The binder covers a patch of beta strands and neighboring loops on a cupin 2 conserved barrel domain-containing protein from Actinomycetota, along with the target's proline-rich C-terminal tail. Every structure and outcome here is computed, and none is measured.

The target sequence is: METKDLRDLVRFAEEGPRHGTVFESAHLWSEVVCLDRAQELGPIADPDSDGLCLLLAGQVAVQVGRGRRRLGQWGTVLVPAGSELTIRNASIEPAVILLVAAPPPTPRPISE

The starting binder is a nanobody (VHH): EVQLVESGGGLVQPGGSLTLSCAASGFTFSVSSMAWYRQAPGKKRELVAGINGAGTTSYMDSVKGRFTISRDNAKNSVYLQMNSLRAEDTAVYYCARVSPGPGGIVLEVHWGQGTLVTVSS

Computed backbone of the complex, before any changes:
């Protein structure tokens, strides 16, 4: 049995978002993304995986494809395979996000 | 801890084929994302092919149709089948365990030692 306390993965840096891998299995991948004020993640897309974005702390603006929404704690959004995701922390409070993908993201060449 | 040992590099003529192998140990191979990178002299190291734990693959455009990445979880091994080789494929090839982020962006890499592939007449 593998367990983690996600609080042990919570890190922030001025230079950009911090990522911490939670679990990766053959069918599921997960990480914690930490966004300090004014930081953002994306735009990114995974052509082969559906994603789940769950806000654990703070507030963020999310865009999935053409859709835009603000999320607070416990807010979730489905990111269908191939949809572009952007997450932006426009508040002064830190944001902590759990990202899950199924299947795991495929490592991809840059600039291809 | 993490150990990646490449083999199969060598000298081959243009149009020829090689199979690279990578033996992995020190981590749970079957669920890990793996990749082959290459570095030609004076060039940056670039991801050539990637494979996730479910066996889904990706390739750089210049090798699509010519190269095939595969894995054998029973043998803790990753392979790169390289066909129709060209002079521009000359490089040191590295097996890597990778930590993919969202969208497949590689966040962390553990490198093997590399194996040289030379494509020359």

Numbering runs sequentially along each chain, not by an antibody scheme. At the start, CDR3 lies against target His19, Trp29, Glu31, Ile44 and Leu99, while all three CDRs and the framework meet the tail between Pro104 and Pro109. Each trial makes one substitution in the incumbent, the best binder so far.

What does Ser58→Trp do in CDR2, where serine hydrogen-bonds to the backbone of target Pro107 and rests against Arg108? The modelled interface is about as good as before, so serine stays. Tryptophan lies against target Arg108 and Pro109, and binder Ile105 and Val106 gain tail contacts. Losing the hydrogen bond and binder Met60's contact with Pro109 may offset these gains.

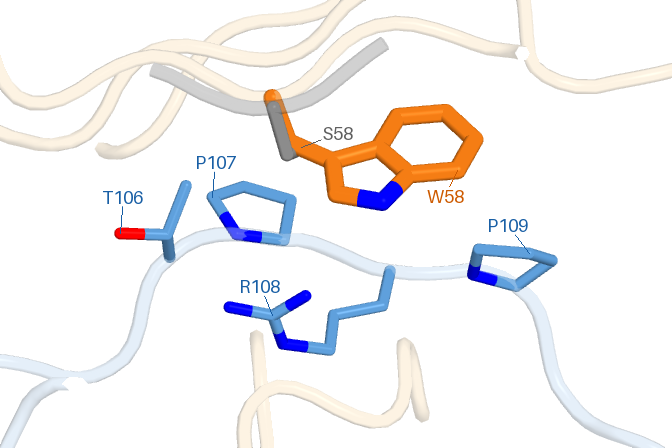
Ser58→Trp is shown with the old side chain in gray, the new one in orange, and target Thr106 to Pro109 in blue. In every panel, a dashed line is a polar contact in that particular model; a bond that most other predictions lack is treated as absent in the text.

How does Gly50→Arg fare, at a CDR2 glycine that only grazes target Thr106 and Pro107? It is computed to be strongly unfavorable and is dropped. No reliable binding arrangement emerges, perhaps because a long, charged side chain takes space the tail needs.

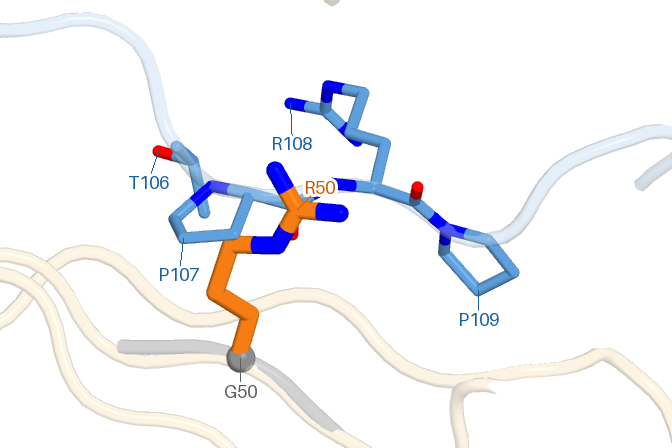
Gly50→Arg is overlaid on the earlier design's pose, beside target Thr106 to Pro109.

What follows from Ile105→Met in CDR3, where isoleucine just brushes target Ile44? The modelled interface improves, and Met105 joins the incumbent. Methionine lightly touches target His19, Leu41 and Ile44, while binder Pro100 gains contact with target Glu24. A flexible, unbranched hydrophobic chain may follow this surface more easily.

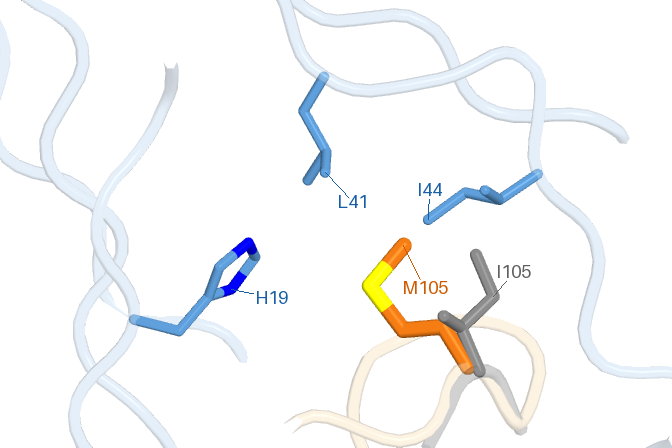
Ile105→Met appears with target His19, Leu41 and Ile44.

What happens with Gly104→Glu, at a CDR3 glycine whose backbone hydrogen-bonds to that of target Arg108? The modelled interface deteriorates sharply, and glycine stays. The complex cannot be placed with confidence. Such close backbone pairing probably depends on glycine's small size or conformational freedom.

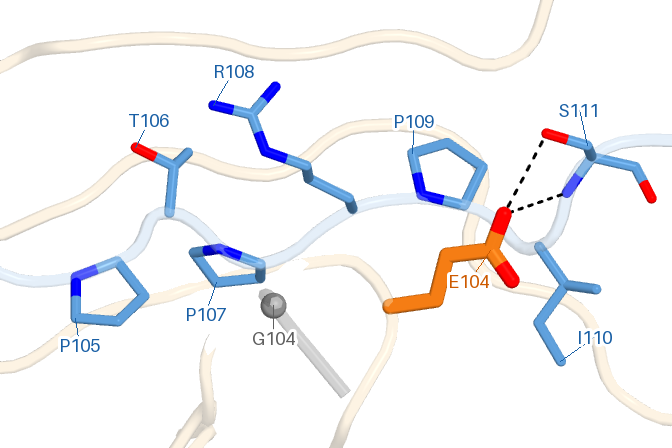
Gly104→Glu is drawn beside target Pro105 to Ser111.

What about Gly103→Ser next door, where the glycine backbone hydrogen-bonds to target Asp46? This is computed to be highly unfavorable and is not kept. There is no dependable pose to interpret, but the loop may need a backbone turn that is easy for glycine and strained for serine.

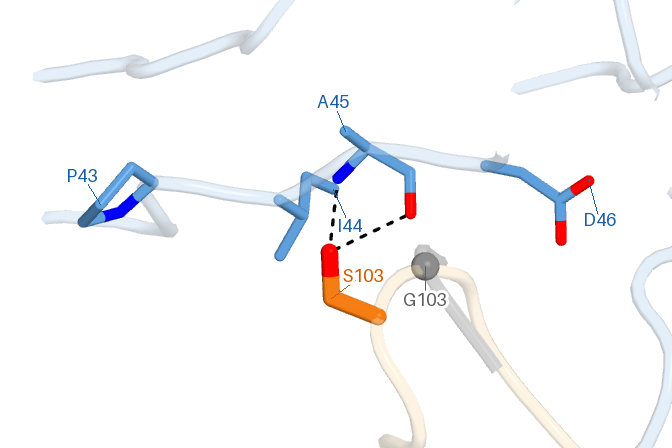
Gly103→Ser is shown with target Pro43 to Asp46.

How does CDR3 respond to Pro100→Arg, given that proline touches target Glu24 and hydrogen-bonds through its backbone to Trp29? The modelled interface deteriorates greatly, so proline remains. Arginine might seem a natural partner for Glu24, yet no trustworthy pose forms. The site may need a compact nonpolar residue.

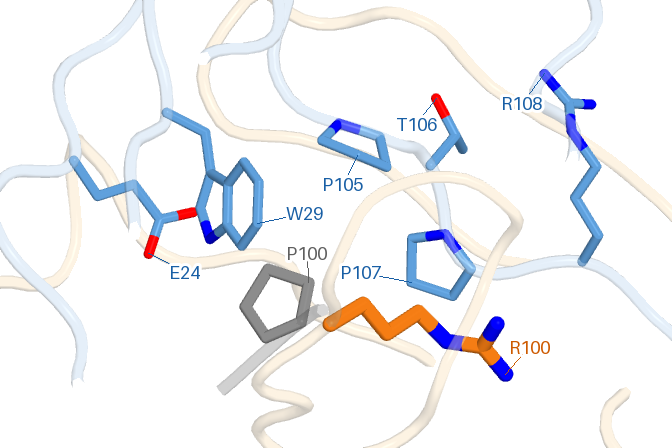
Pro100→Arg appears among target Glu24, Trp29 and Pro105 to Arg108.

What comes of Met105→His, replacing the methionine that skims target His19, Leu41 and Ile44? It is computed to be strongly unfavorable, and methionine is retained. Histidine makes no lasting target contact. Binder Pro100 and Val106 gain contact with target Pro107, but Pro100 leaves target Glu24 and binder Pro102 leaves target His19. A stiffer, more polar side chain seems to seat the loop less well.

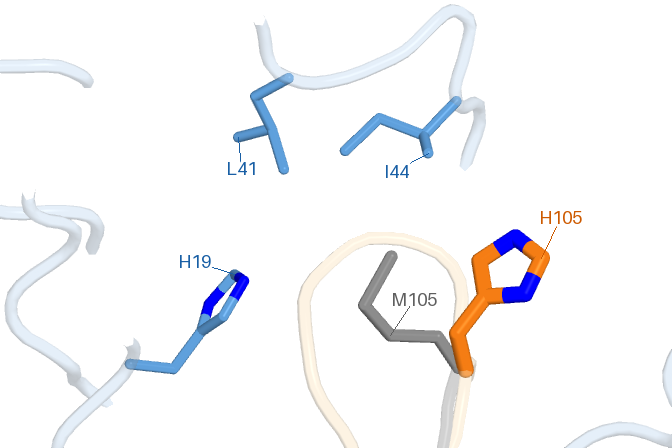
Met105→His is drawn with target His19, Leu41 and Ile44.

What is the effect of Leu107→Glu in CDR3, where leucine rests on target His19? The modelled interface deteriorates, and leucine stays. Glutamate keeps that contact and adds a hydrogen bond to His19, but sits near the likewise negative target Glu31. Binder Gly103 also loses its bond to target Asp46, and binder Pro100 its contact with target Glu24. Repulsion and these losses probably outweigh the new bond.

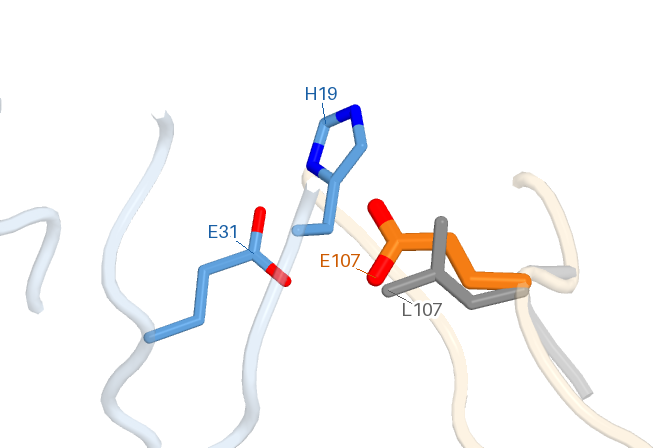
Leu107→Glu is shown beside target His19 and Glu31.

How does Asn52→Tyr turn out in CDR2, where asparagine hydrogen-bonds to target Thr106 and the backbone of Pro104? It is computed to be very unfavorable and is discarded. No convincing complex emerges. A bulky ring probably cannot reproduce the bonds that the small amide makes with the tail.

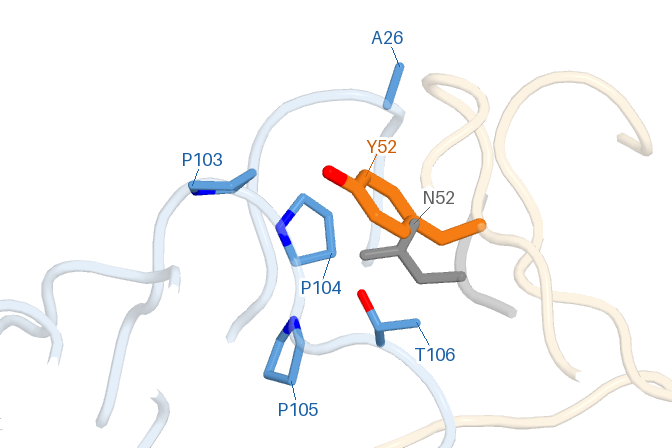
Asn52→Tyr appears with target Ala26 and Pro103 to Thr106.

What does Ser99→Val change, at a CDR3 serine with no persistent target contact? The substitution is computed to be favorable, so Val99 is carried forward with Met105. Valine only grazes target Thr21, and binder Glu46 no longer lies near the like-charged target Glu112. These contacts explain little; the branched side chain may help to steady the loop.

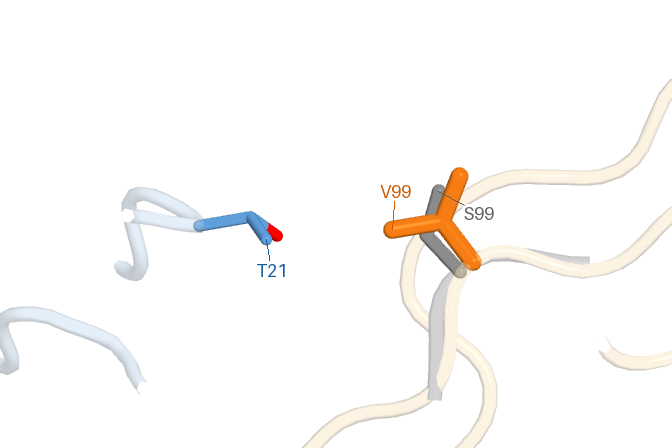
Ser99→Val is drawn next to target Thr21.

What happens when Leu107→Phe puts an aromatic ring in place of the leucine touching target His19? The modelled interface deteriorates severely, leaving the incumbent unchanged. The variant has no reliable pose. Since both residues are hydrophobic, size or shape is the likelier problem.

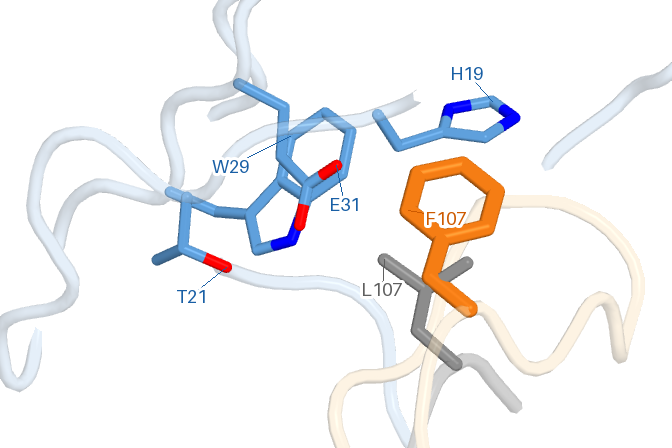
Leu107→Phe is shown among target His19, Thr21, Trp29 and Glu31.

And Leu107→Tyr, which offers a hydroxyl-bearing ring at the same contact with target His19? It is computed to be strongly unfavorable, and leucine again stays. Tyrosine lies against target His19 and Glu31, and binder Met105 settles on target Ile44. The added contacts do not explain the result, though both aromatic trials suggest that a ring fits poorly here.

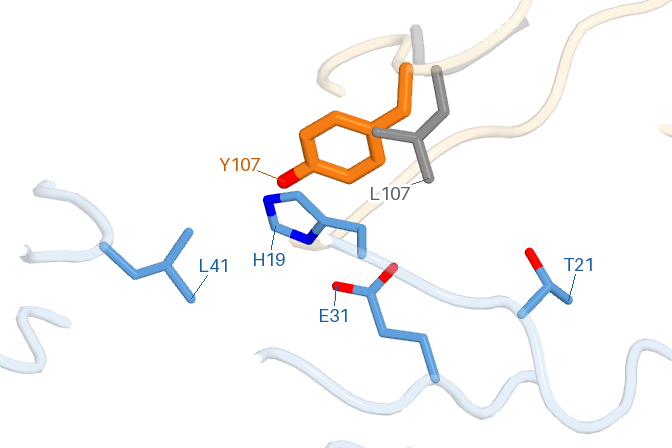
Leu107→Tyr appears with target His19, Thr21, Glu31 and Leu41.

How does Val31→Ile fare in CDR1, where valine leans on target Ser25? The computed effect is essentially neutral, and valine is kept. Isoleucine makes the same contact, so its extra carbon apparently finds nothing more to engage.

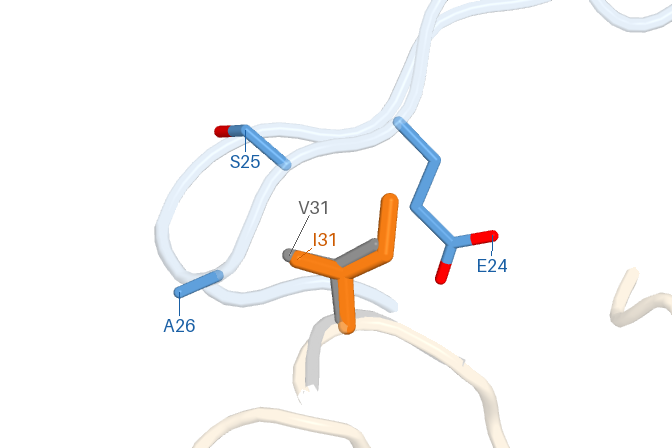
Val31→Ile is drawn beside target Glu24, Ser25 and Ala26.

What does Ser58→Trp do now that the incumbent carries Val99 and Met105? Serine still bonds to the backbone of target Pro107 and touches Arg108. This time the modelled interface improves, and Trp58 is adopted. The ring again covers target Arg108 and Pro109, while binder Leu47 and Met60 lose contact with Pro107 and Pro109, respectively. Binder Met105 now lies against target Ile44, Ile110 and Glu112, which suggests that tryptophan's value depends on the accompanying CDR3 sequence.

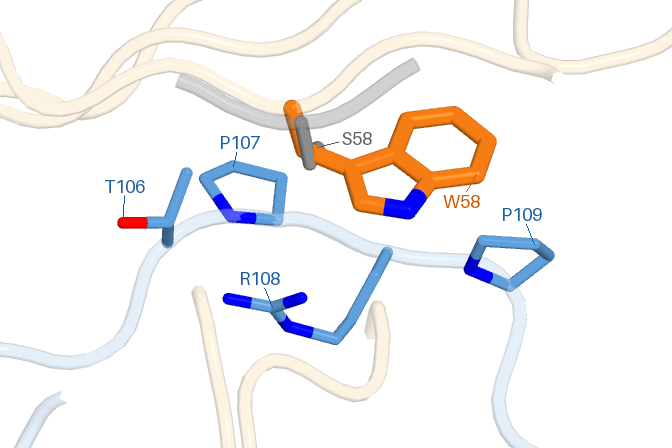
Ser58→Trp is shown with target Thr106 to Pro109.

What results from Pro102→Trp in CDR3, where proline contacts target His19, Trp29, Glu31, Leu41 and Leu99? It is computed to be favorable, and Trp102 enters the incumbent. Tryptophan keeps target Trp29 and Leu99 and reaches Ile44, Gly51, Val79 and Leu85. It also hydrogen-bonds to the Ile44 backbone, while its own backbone bonds to Glu31. The indole appears to fill a largely hydrophobic pocket in the barrel while finding a partner for its polar NH.

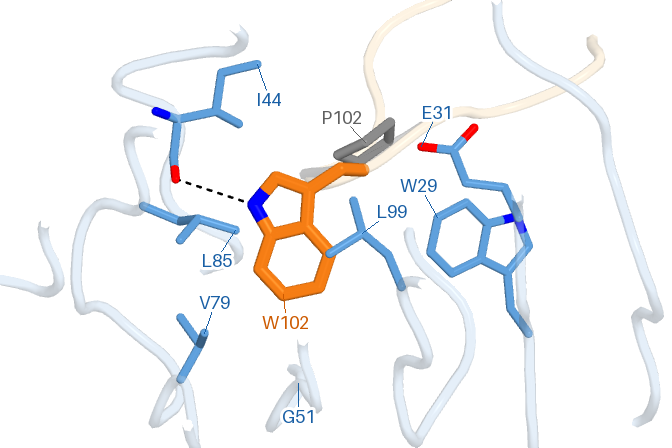
Pro102→Trp appears among target Trp29, Glu31, Ile44, Gly51, Val79, Leu85 and Leu99.

With Trp102 present, what does Trp58→Ser do, removing the ring from target Arg108 and Pro109? The modelled interface deteriorates, so Trp58 stays. Serine regains its bond to the target Pro107 backbone, and binder Leu47 and Met60 recover their contacts. However, binder Trp102 and Gly103 lose hydrogen bonds to target Ile44 and Arg108, respectively, and Met105 leaves target Glu112. Trp58 may therefore help to align the tail with CDR3.

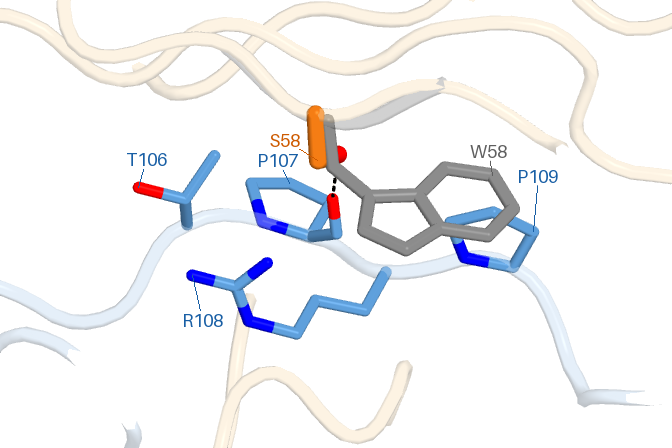
Trp58→Ser is drawn beside target Thr106 to Pro109.

How does Gly104→Asn fare, placing an uncharged side chain where glycine pairs with the backbone of target Arg108? It is computed to be highly unfavorable and is rejected. Asparagine bonds to the target Thr106 backbone and touches Arg108, but the original pairing is gone. Binder Val31 and Val98 lose contact with target Ser25 and Pro107, and Trp102 loses its bond to target Ile44. Together with the glutamate trial, this points to bulk or backbone geometry more than charge.

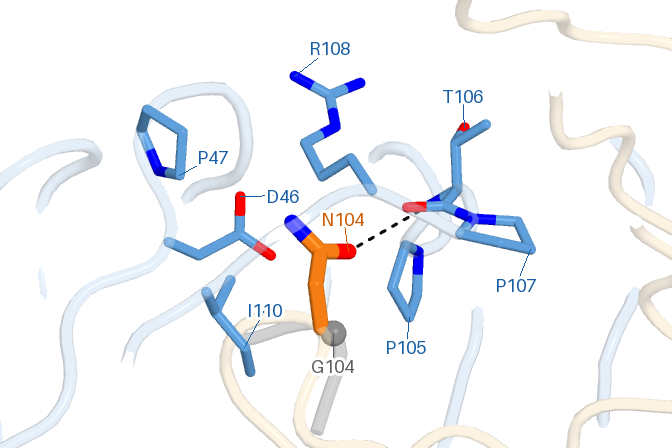
Gly104→Asn is shown with target Asp46, Pro47, Pro105 to Arg108, and Ile110.

What comes of Pro100→Ile, at the proline whose backbone hydrogen-bonds to target Trp29? The modelled interface holds roughly level, and proline is retained. Isoleucine trades that bond for contact with target Pro105 and Pro107. Binder Asn52 gains a bond to the Pro105 backbone, and Trp102 reaches target Ala101. Proline's ring thus seems dispensable if the replacement, unlike arginine, is nonpolar and moderate in size.

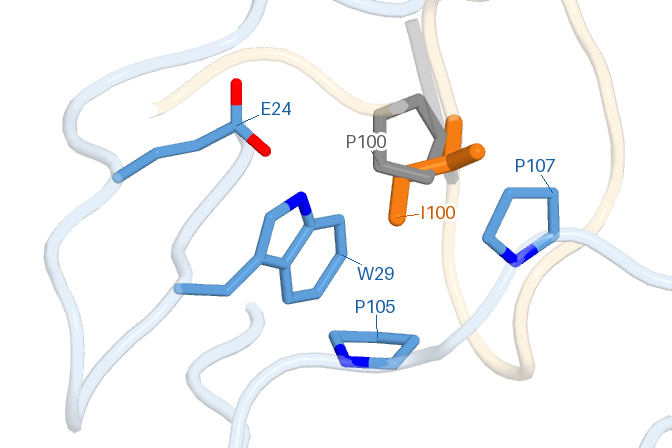
Pro100→Ile appears with target Glu24, Trp29, Pro105 and Pro107.

Which design is best overall? It combines Ser58→Trp, Ser99→Val, Pro102→Trp and Ile105→Met, and its confidently modelled interface is greatly improved over the start.

Its sequence is: EVQLVESGGGLVQPGGSLTLSCAASGFTFSVSSMAWYRQAPGKKRELVAGINGAGTTWYMDSVKGRFTISRDNAKNSVYLQMNSLRAEDTAVYYCARVVPGWGGMVLEVHWGQGTLVTVSS

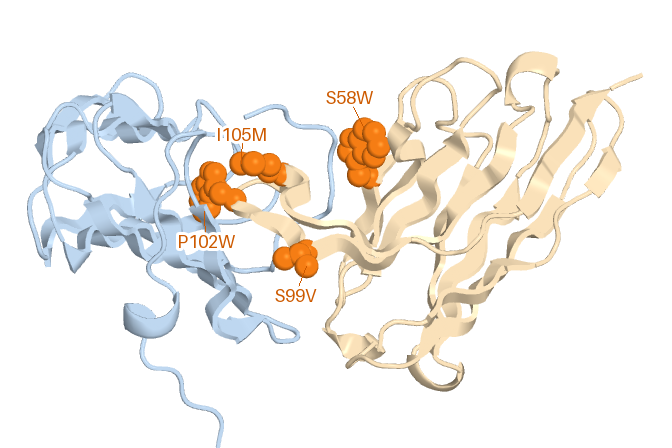
The whole final complex is shown with the target in pale blue, the binder in pale orange, and the side chains that differ from the start as orange spheres.

What, then, does this target want from a binder? The predictions favor engaging the barrel and the tail together. On the binder, that means tryptophan at 102 for the hydrophobic pocket, flexible methionine at 105, valine at 99 and, given that CDR3, tryptophan at 58 against target Arg108 and Pro109. They favor keeping binder Asn52 for its hydrogen bonds to the tail, Gly104 for backbone pairing, and Leu107 against target His19. Position 100 accepts proline or isoleucine, and position 31 valine or isoleucine.

The predictions disfavor the side chains tried in place of binder glycines 50, 103 and 104, as well as tyrosine at 52, arginine at 100, histidine at 105, and an acidic or aromatic residue at 107. An added contact or hydrogen bond is not enough by itself, and is best judged alongside what the rest of the modelled interface gives up.